# An antibody against a DUF3060 protein, substitution by substitution

A glutamate projects from a loop of the DUF3060 domain-containing protein of Streptomyces tanashiensis, and the starting antibody Fv surrounds it with arginine and tyrosine side chains. Nearby on the target lie an arginine-bearing loop and a hydrophobic stretch of strands. All structures and binding effects here come from computation rather than experiment.

Target sequence: MAVDASRLTHTCAAADSVKVTAESAKVTLLGACASVVVEGLNNRLWVTATKVLEFTLFSEDNVAFCRSFPDDVTVMGLRNLPIACRER

Starting antibody: VH: QVQLVESGGGVVRPGRSLRLSCAASGFTFSNSRMNWVRQAPGKGLEWVAYINFRGTRIYYRDSVKGRFTISRDDSKNTLYLQMNSLRTEDTAVYYCARDEPTKDSSGNYYYNIGVWGLGTTVTVSS VL: DIVMTQSPLSLSVTPGEPASISCRSSQSVLLYNVVNYLDWYLQKPGHSPQLLIYLVSNRASGVPDRFSGSGSGTEYTLKISRVEAEDVGVYYCMQSLKYPYTFGQGTKLEIK

This is the structural model for those sequences.
């Protein structure tokens, strides 16, 4: 999903897989997703719950704020930052 | 073995152009984010330009913006810097440099300028 | 632009003794109170620069454990616990938080 500098809110069903390809978007994900994959540039994400959180090799300058810990977090790419997405 | 080799430097008068090339080997160039960094004689390091591996993101330092163009040809494993309207202050050794993956204790990958070429010398003088 | 200021600019050290190099940034390079985008490079005489320390305190591959880094926000330090002859060269700090990336002026380390 490619979105200009805008706000997007999506409520996940348990099987939902979300791919963020936008640039400079603010994305709020409600509910519990199966996966959240970030490939875009300079996005800010607020993620309520997901099993998988991934920043791909192509992603740059994205930040995700988690309200609960994903089962798996993979951080690739340039200057991508998961906040409160892992136990210490 | 990972290697970056620059070429295309030389001595030119102000206002002329040069095109630098950086030949990459020993890794998959198309999966690399690339930078140019220069060093004037007897001076410190100065970052010049960045290109991501899709060319969708390109940045320049202000003093070269509009005069220099960074580009890549992934089929030739080559990074380029086209330098137009050269000035005496552009005199430097020019390094191409690759962002290299590093991993923290939590398993996150970070990318830092980690592989540097041998450098090619550009001299702009009247 | 974020200005990086190193101190001292030159350092002469007896082998086996410690060395310390400071780097100050004109703005914080700490993002969201989580990651400090501050790296250290070494340029040995006649060579290209090499990554020494990334993200304040992480040693690059092959870097001896006598090298350590610390700091946060606007003030950072590189320490060498016991200087060896192979450590001679110019040390640079660099911020990678914002473009343009910027280096300190360099600190030349020599053996006494």
């Amino acid at each position: 999903m490619a979105v200009d500098a805008s706000r997007l809110t999506h409520t996940c069903a348990a099987a939902d897989s979300v791919k963020v390809t936008a640039e400079s978007a603010k994305v709020t994900l409600l509910g519990a997703c199966a996966s959240v994959v970030v490939e875009g540039l300079n996005n800010r994400l607020w993620v309520t719950a997901t099993k998988v959180l991934e920043f791909t090799l192509f992603s740059e300058d994205n930040v995700a704020f988690c309200r609960s810990f994903p089962d798996d977090v993979t951080v690739m790419g340039l200057r991508n930052l998961p906040i409160a997405c892992r136990e210490r | 073995q990972v290697q970056l080799v620059e070429s295309g430097g030389g001595v030119v008068r102000p206002g002329r152009s040069l095109r630098l090339s950086c030949a990459a080997s020993g890794f998959t160039f198309s999966n690399s984010r690339m930078n140019w960094v220069r060093q004037a004689p007897g001076k410190g390091l100065e970052w010049v330009a960045y290109i991501n591996f899709r060319g969708t993101r390109i940045y320049y330092r202000d003093s070269v913006k509009g005069r220099f163009t960074i580009s890549r040809d992934d089929s030739k494993n080559t990074l380029y810097l086209q330098m137009n309207s050269l000035r005496t202050e552009d005199t430097a050794v020019y390094y191409c440099a690759r962002d290299e993956p590093t991993k923290d204790s939590s398993g996150n990958y970070y990318y830092n300028i980690g592989v540097w070429g041998l450098g090619t010398t550009v001299t702009v003088s009247s | 632009d974020i200005v990086m200021t190193q101190s001292p600019l030159s350092l002469s050290v007896t082998p086996g003794e410690p060395a310390s190099i400071s780097c100050r940034s004109s703005q914080s390079v700490l993002l969201y109170n989580v990651v400090n985008y501050l790296d250290w490079y070494l340029q040995k005489p006649g060579h290209s620069p090499q990554l020494l320390i990334y993200l304040v305190s992480n040693r690059a591959s092959g870097v001896p454990d006598r090298f350590s880094g610390s700091g946060s926000g606007t003030e950072y330090t590189l320490k060498i616990s016991r200087v060896e002859a192979e450590d001679v060269g110019v040390y640079y700090c660099m911020q990678s938080l914002k473009y343009p990336y910027t280096f300190g002026q360099g600190t030349k380390l020599e053996i006494k």

Numbering runs sequentially along each chain, which makes the glutamate target E60. Each mutant is made from, and compared with, the best design so far, called the reference. At first, that is the starting antibody.

## The hydrophobic strands and the glutamate loop

What happens when heavy-chain Y50A is combined with light-chain Y32V?

Prediction: The mutant ranks far lower. In the reference, heavy-chain Y50 hydrogen-bonds to target E60 and rests against L78. Light-chain Y32 hydrogen-bonds to target R44 and covers V63, F65, L81 and I83. The smaller replacements probably cannot span these distances, but the mutant has no reliable modelled position in which to check.

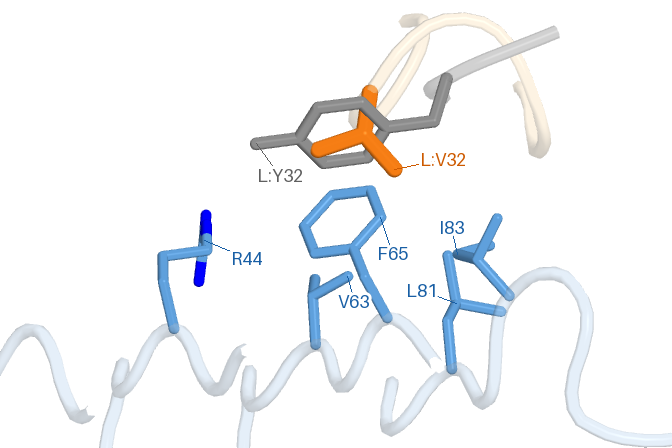
Light-chain Y32V is shown near target R44, V63, F65, L81 and I83, with the old side chain gray, the new one orange and the target residues blue. In every panel, a dashed line is a polar contact in that particular model; the text counts only contacts that most of the models share.

How does heavy-chain Y109R fare with light-chain Y32P?

Prediction: Computed binding goes down sharply, and the new contacts are uncertain. Heavy-chain Y109 normally lies against target M76 and makes a backbone-to-backbone hydrogen bond with V75. Arginine could in principle keep that bond, so the lost aromatic surfaces, or proline's constraint on the light-chain loop, are likelier causes.

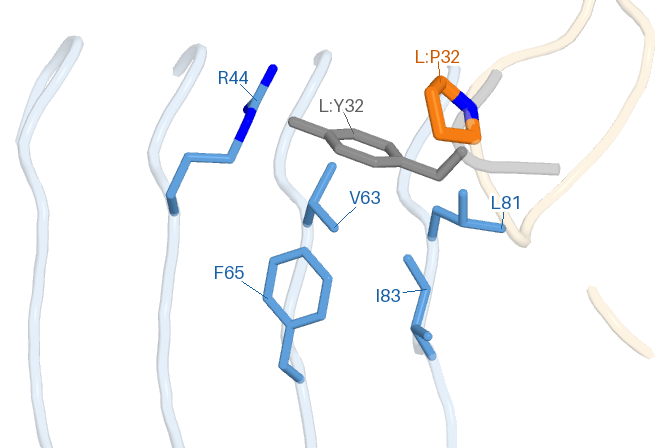
Light-chain Y32P is overlaid on the reference pose beside target R44, V63, F65, L81 and I83.

What follows from heavy-chain R57I and Y109K with light-chain Y32F?

Prediction: The predicted effect is strongly negative. Heavy-chain R57 forms salt bridges with target E60 and D61 in the reference, which isoleucine cannot do. Light-chain F32 retains a ring but lacks the hydroxyl for bonding to target R44. With three substitutions and no trustworthy complex, the cost cannot be apportioned.

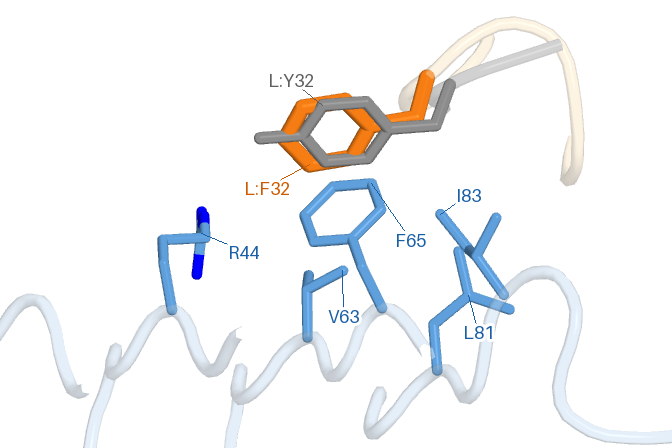
Light-chain Y32F is drawn with target R44, V63, F65, L81 and I83.

## The loops around target E60 and R79

Where does a mutant with heavy-chain R33N and Y111G and light-chain S96Q rank?

Prediction: It ranks far lower, and its placement is unresolved. In the reference, heavy-chain R33 pairs with target E60 and hydrogen-bonds to the backbone of L57 and S59. Heavy-chain Y111 covers target G77 and L78, while light-chain S96 only grazes target R79. Asparagine lacks arginine's charge and reach, and glycine has no side chain, so the hold on both loops plausibly suffers.

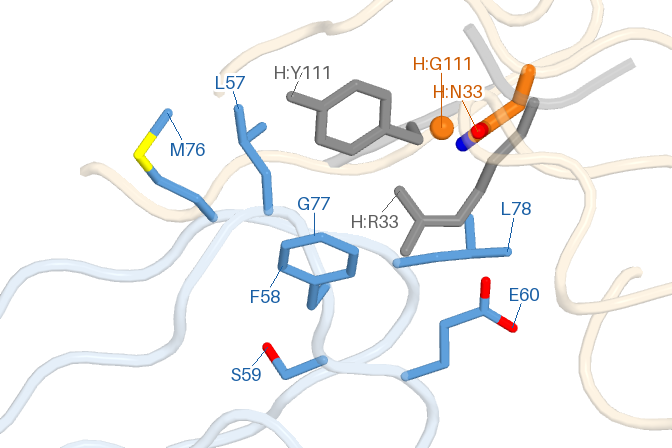
Heavy-chain R33N and Y111G appear beside target L57 to E60 and M76 to L78.

What do heavy-chain N52Y and F53Y do together?

Prediction: Computed binding stays about the same, and the reference is kept. Heavy-chain N52 hardly reaches target E60, whereas the tyrosine hydrogen-bonds to it and also contacts target F58 and L78. Either ring at heavy-chain position 53 meets target L57 and F58.

Target E60 also gains hydrogen bonds from heavy-chain Y59 and light-chain Y99, but loses its salt bridge with heavy-chain R33 and its hydrogen bond with heavy-chain Y50. The glutamate seems to exchange partners for no net benefit.

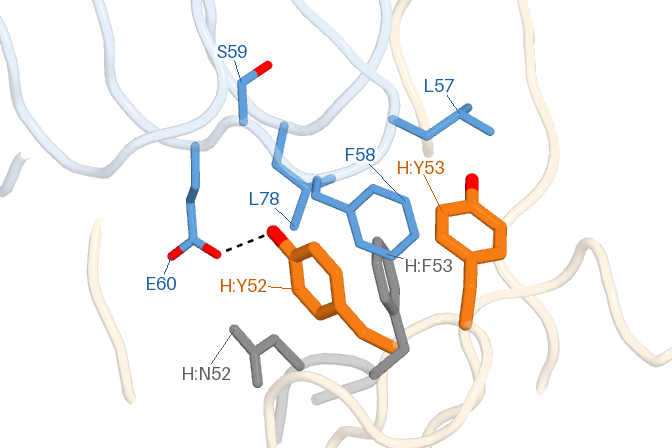
Heavy-chain N52Y and F53Y are shown with target L57, F58, S59, E60 and L78.

What is the effect of light-chain S96F with Y99Q?

Prediction: The predicted effect is large and negative. Both positions face target R79, the serine at the edge of contact and the tyrosine lying against it. Aromatic rings suit arginine's flat charged group, so removing one may hurt, and the new phenylalanine may crowd the site. The modelled complex is too uncertain to confirm either idea.

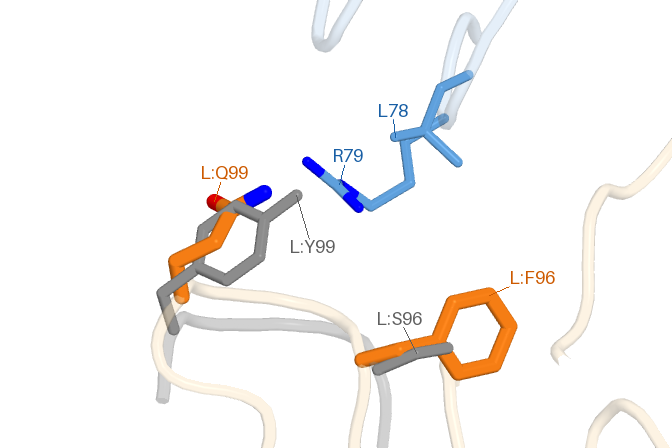
Light-chain Y99Q and S96F are drawn beside target L78 and R79.

How does heavy-chain Y109K perform with light-chain Y32G and Y99R?

Prediction: This mutant ranks far lower, with no dependable binding arrangement. It removes the rings that contact target M76, the hydrophobic strands and R79. Light-chain R99 may also repel target R79.

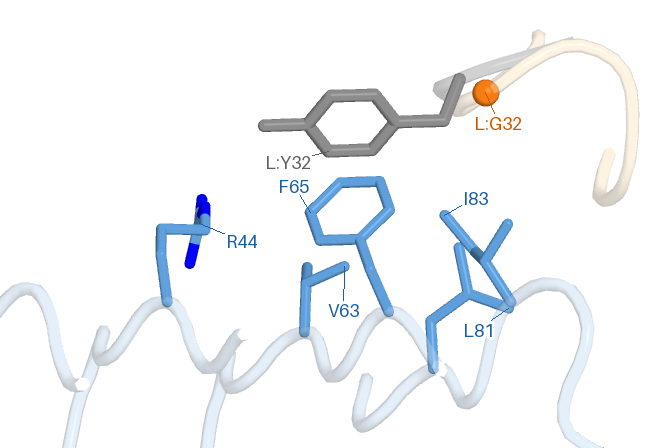
Light-chain Y32G is superimposed on the reference pose near target R44, V63, F65, L81 and I83.

What comes of pairing heavy-chain Y50K with light-chain Y99Q?

Prediction: Computed binding goes down steeply. Lysine might seem a natural partner for target E60, but its flexible chain is unlike the tyrosine that both bonds to E60 and leans on target L78. The ring beside target R79 is gone too. Either loss could matter, and the new contacts cannot be read reliably.

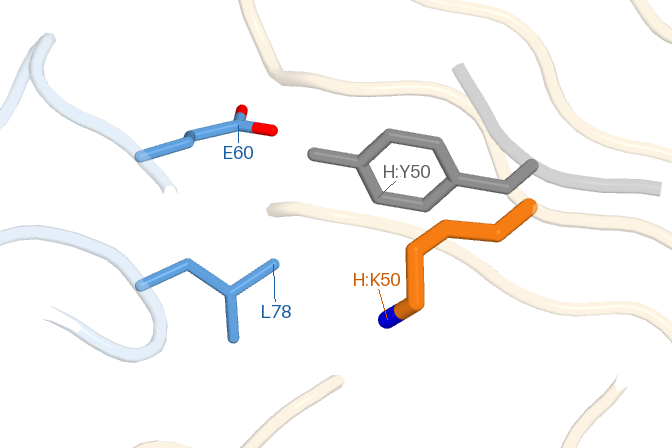
Heavy-chain Y50K is shown with target E60 and L78.

Which way does computed binding move with heavy-chain Y111W and light-chain Y32G?

Prediction: It goes down. Heavy-chain W111 still covers target G77 and L78, and adds contact with L57 and a hydrogen bond to the G77 backbone. Light-chain G32, however, merely brushes target L81, giving up the bond to R44 and the hydrophobic coverage. That loss probably outweighs anything the tryptophan adds.

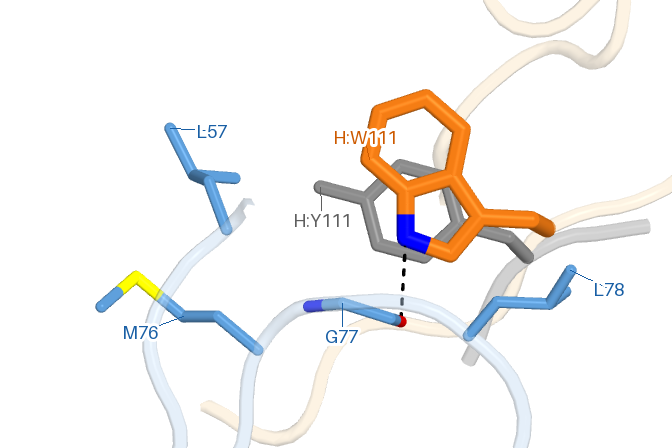
Heavy-chain Y111W appears with target L57, M76, G77 and L78.

What if heavy-chain Y50F and N52Y accompany light-chain L97W?

Prediction: The mutant ranks far lower and cannot be placed with confidence. Heavy-chain N52Y is tolerated alongside F53Y, so suspicion falls on its new companions or on the combination. Heavy-chain F50 has no hydroxyl for target E60, and light-chain W97 adds bulk where leucine only skims target R79.

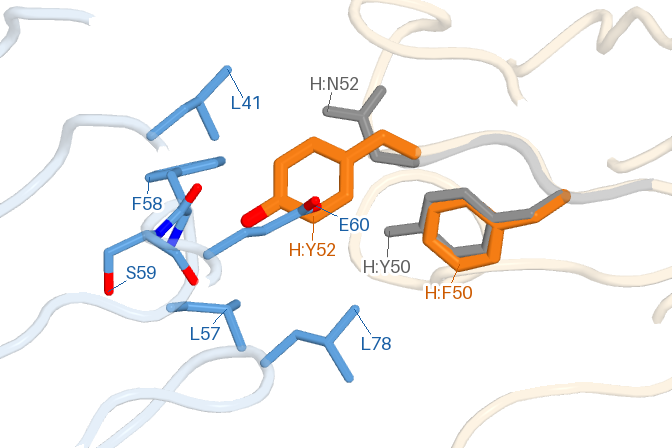
Heavy-chain N52Y and Y50F are overlaid on the reference pose with target L41, L57 to E60 and L78.

## Heavy-chain CDR3 and the light-chain loops

How do heavy-chain N108D and light-chain Y37W and Y99H compare with the reference?

Prediction: The predicted effect is negative. Heavy-chain D108 stays against target V75 and turns a hydrogen bond with R86 into a salt bridge. Light-chain W37 keeps the tyrosine's contact with target R79, while light-chain H99 replaces packing against it with a hydrogen bond. Heavy-chain R57 loses its packing against target E60 but also moves clear of the like-charged R79. These mixed changes do not clearly explain the drop.

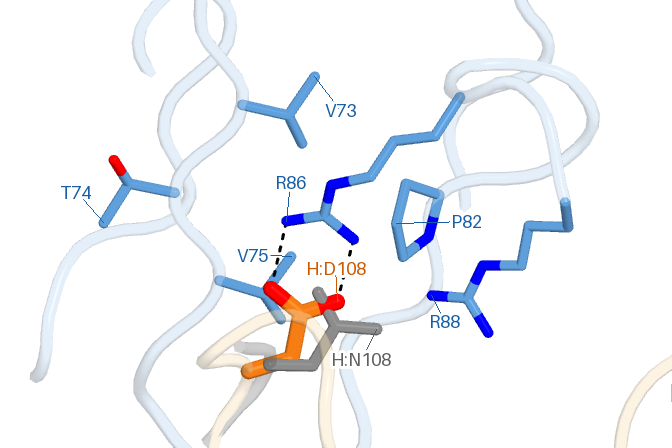
Heavy-chain N108D is shown among target V73, V75, P82 and R86.

What results from heavy-chain S106Y and N108Y with light-chain N33G?

Prediction: The mutant ranks higher and becomes the reference, carrying all three substitutions forward. Heavy-chain Y106 lies against target R86, which the serine scarcely reaches. Heavy-chain Y108 keeps the contact with target V75 and the hydrogen bond to R86, and extends over V73 and P82. Broader packing is a plausible cause. Light-chain position 33 makes no steady target contact before or after, although glycine could alter its loop's shape.

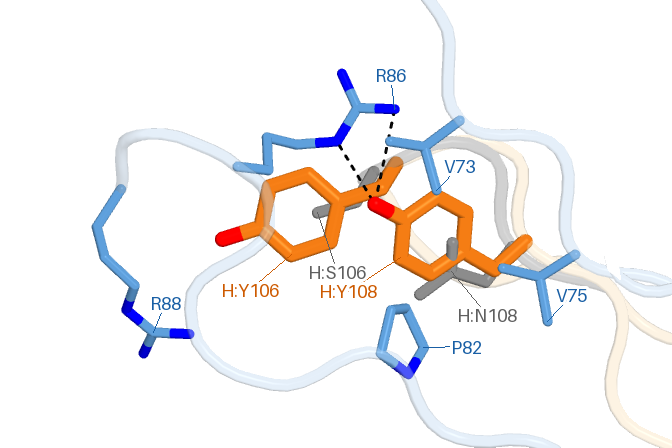
Heavy-chain N108Y and S106Y are drawn with target V73, V75, P82, R86 and R88.

What do light-chain L31F and V34P do to this reference?

Prediction: Computed binding goes far down, leaving the geometry in doubt. In the reference, both side chains touch target L81, and the valine also meets I83. A larger ring and a backbone-restricting proline may spoil the fit of the loop that carries light-chain Y32.

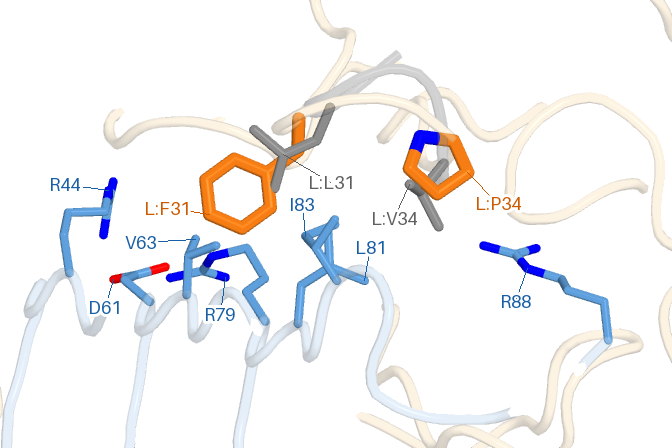
Light-chain L31F and V34P appear near target R44, V63, R79, L81 and I83.

Where does heavy-chain Y106I rank when joined by light-chain V35L and Y101F?

Prediction: The combination ranks far lower. It removes the ring beside target R86, enlarges a side chain touching target L81, and deletes the hydroxyl through which light-chain Y101 bonds to target R79. Any of these could contribute, and no credible pose is available to separate them.

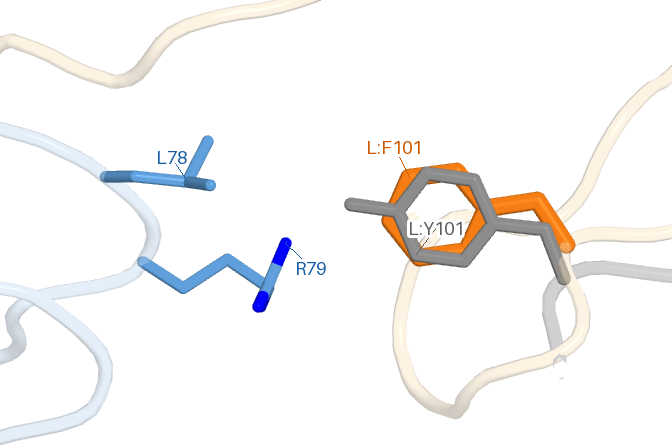
Light-chain Y101F is shown beside target L78 and R79.

## Across the heavy-chain face and its light-chain border

What is expected from heavy-chain Y50K with R57K?

Prediction: The predicted effect is strongly negative. Heavy-chain K50 makes no bond to target E60 and only grazes L78. Heavy-chain K57 remains against target L41 but pairs with E23 in place of E60 and D61. A new hydrogen bond from heavy-chain N52 to target E60 apparently cannot compensate. The acidic loop seems to need a particular side-chain geometry, which positive charge alone does not supply.

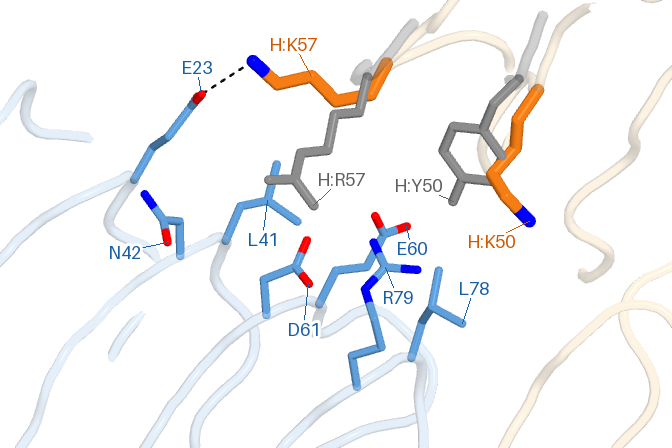
Heavy-chain R57K and Y50K are drawn with target E23, L41, E60, D61 and L78.

How does heavy-chain Y108S fare with light-chain S96K?

Prediction: The ranking is essentially unchanged, and the reference stays. Heavy-chain S108 loses contact with target V73 and P82 but still touches V75 and hydrogen-bonds to R86. Light-chain K96, like the serine before it, hardly meets target R79. Unless the lysine masks a loss, the ring at heavy-chain position 108 is dispensable, which cautions against crediting it with the earlier gain.

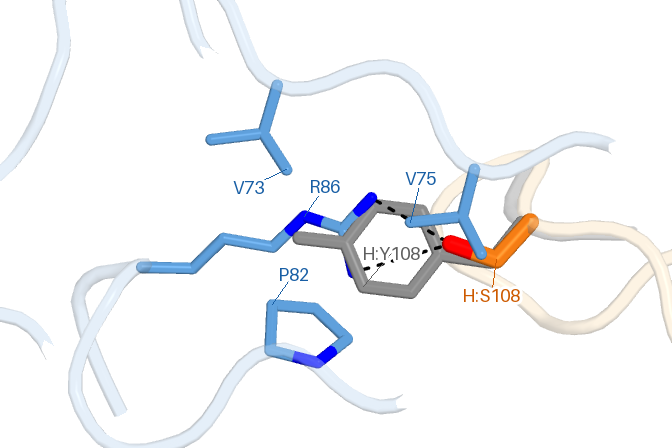
Heavy-chain Y108S appears with target V73, V75, P82 and R86.

What happens with heavy-chain F53I and Y111Q?

Prediction: Computed binding goes up, and both substitutions enter the reference. Heavy-chain I53 keeps the contacts with target L57 and F58, and heavy-chain Q111 keeps those with target G77 and L78. Elsewhere, heavy-chain R54 gains a salt bridge with target E39, while light-chain Y101 loses its packing against target R79. The smaller side chains may let the loops settle and form that bridge, but neither substitution is tested alone.

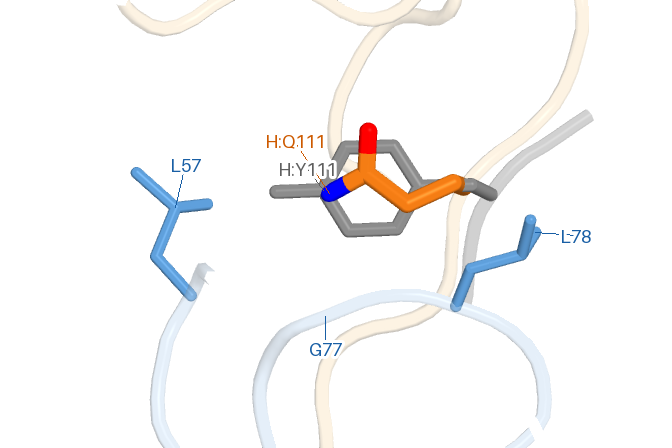
Heavy-chain Y111Q is shown with target L57, G77 and L78.

What is the effect of heavy-chain Y108N with light-chain Y32G?

Prediction: The mutant ranks lower. Heavy-chain N108 touches target V75 and hydrogen-bonds to R86 but no longer covers V73 and P82, and heavy-chain Y106 loses its packing against target R86. Light-chain G32 gives up target R44, V63 and I83 and barely reaches L81, although light-chain L31 gains contact with target R79. Since serine is tolerated at heavy-chain position 108, the missing light-chain tyrosine is the likelier cause.

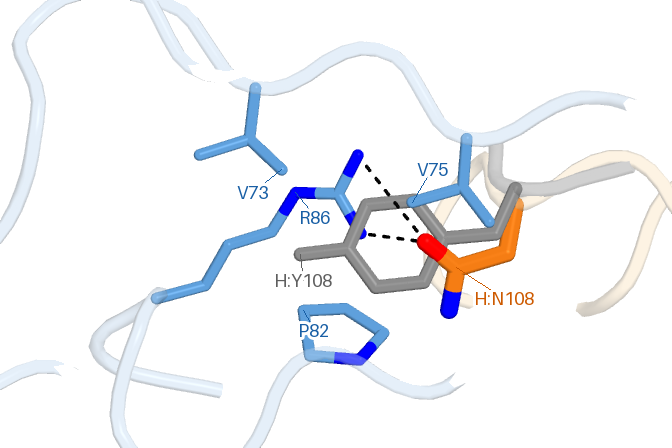
Heavy-chain Y108N is drawn beside target V73, V75, P82 and R86.

## The whole interface

The best design carries heavy-chain F53I, S106Y, N108Y and Y111Q with light-chain N33G. In predicted binding, it ranks far higher than the starting antibody.

Final antibody: VH: QVQLVESGGGVVRPGRSLRLSCAASGFTFSNSRMNWVRQAPGKGLEWVAYINIRGTRIYYRDSVKGRFTISRDDSKNTLYLQMNSLRTEDTAVYYCARDEPTKDSYGYYYQNIGVWGLGTTVTVSS VL: DIVMTQSPLSLSVTPGEPASISCRSSQSVLLYGVVNYLDWYLQKPGHSPQLLIYLVSNRASGVPDRFSGSGSGTEYTLKISRVEAEDVGVYYCMQSLKYPYTFGQGTKLEIK

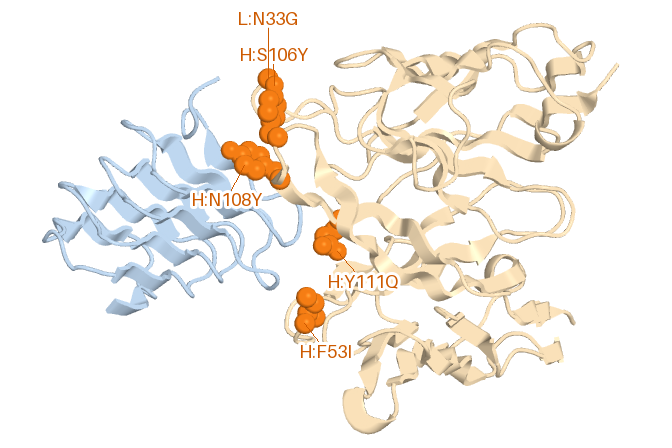
The whole final complex is shown with the target pale blue, the antibody pale orange and the side chains that differ from the start as orange spheres.

What does this target want from a binder? Every mutant combines substitutions, so the preferences at single positions are inferences. At target E60 and D61, the predictions favor long, charged arginines at heavy-chain positions 33 and 57, with heavy-chain Y50 supplying both a hydroxyl and a ring. They favor light-chain Y32, flanked by aliphatic residues, over the hydrophobic strands, and light-chain Y37, Y99 and Y101 around target R79.

There is more freedom elsewhere in the heavy chain. Tyrosines at positions 106 and 108 suit the surface around target R86, although serine also appears acceptable at 108. Isoleucine at 53 and glutamine at 111 are favored together over the original rings, with heavy-chain R54 reaching target E39.

The predictions argue against lysine as a stand-in for heavy-chain Y50 and R57, against shrinking light-chain Y32 or putting proline in its loop, and against replacing the tyrosines around target R79. An added hydrogen bond or salt bridge is worth judging alongside whatever the same mutant gives up.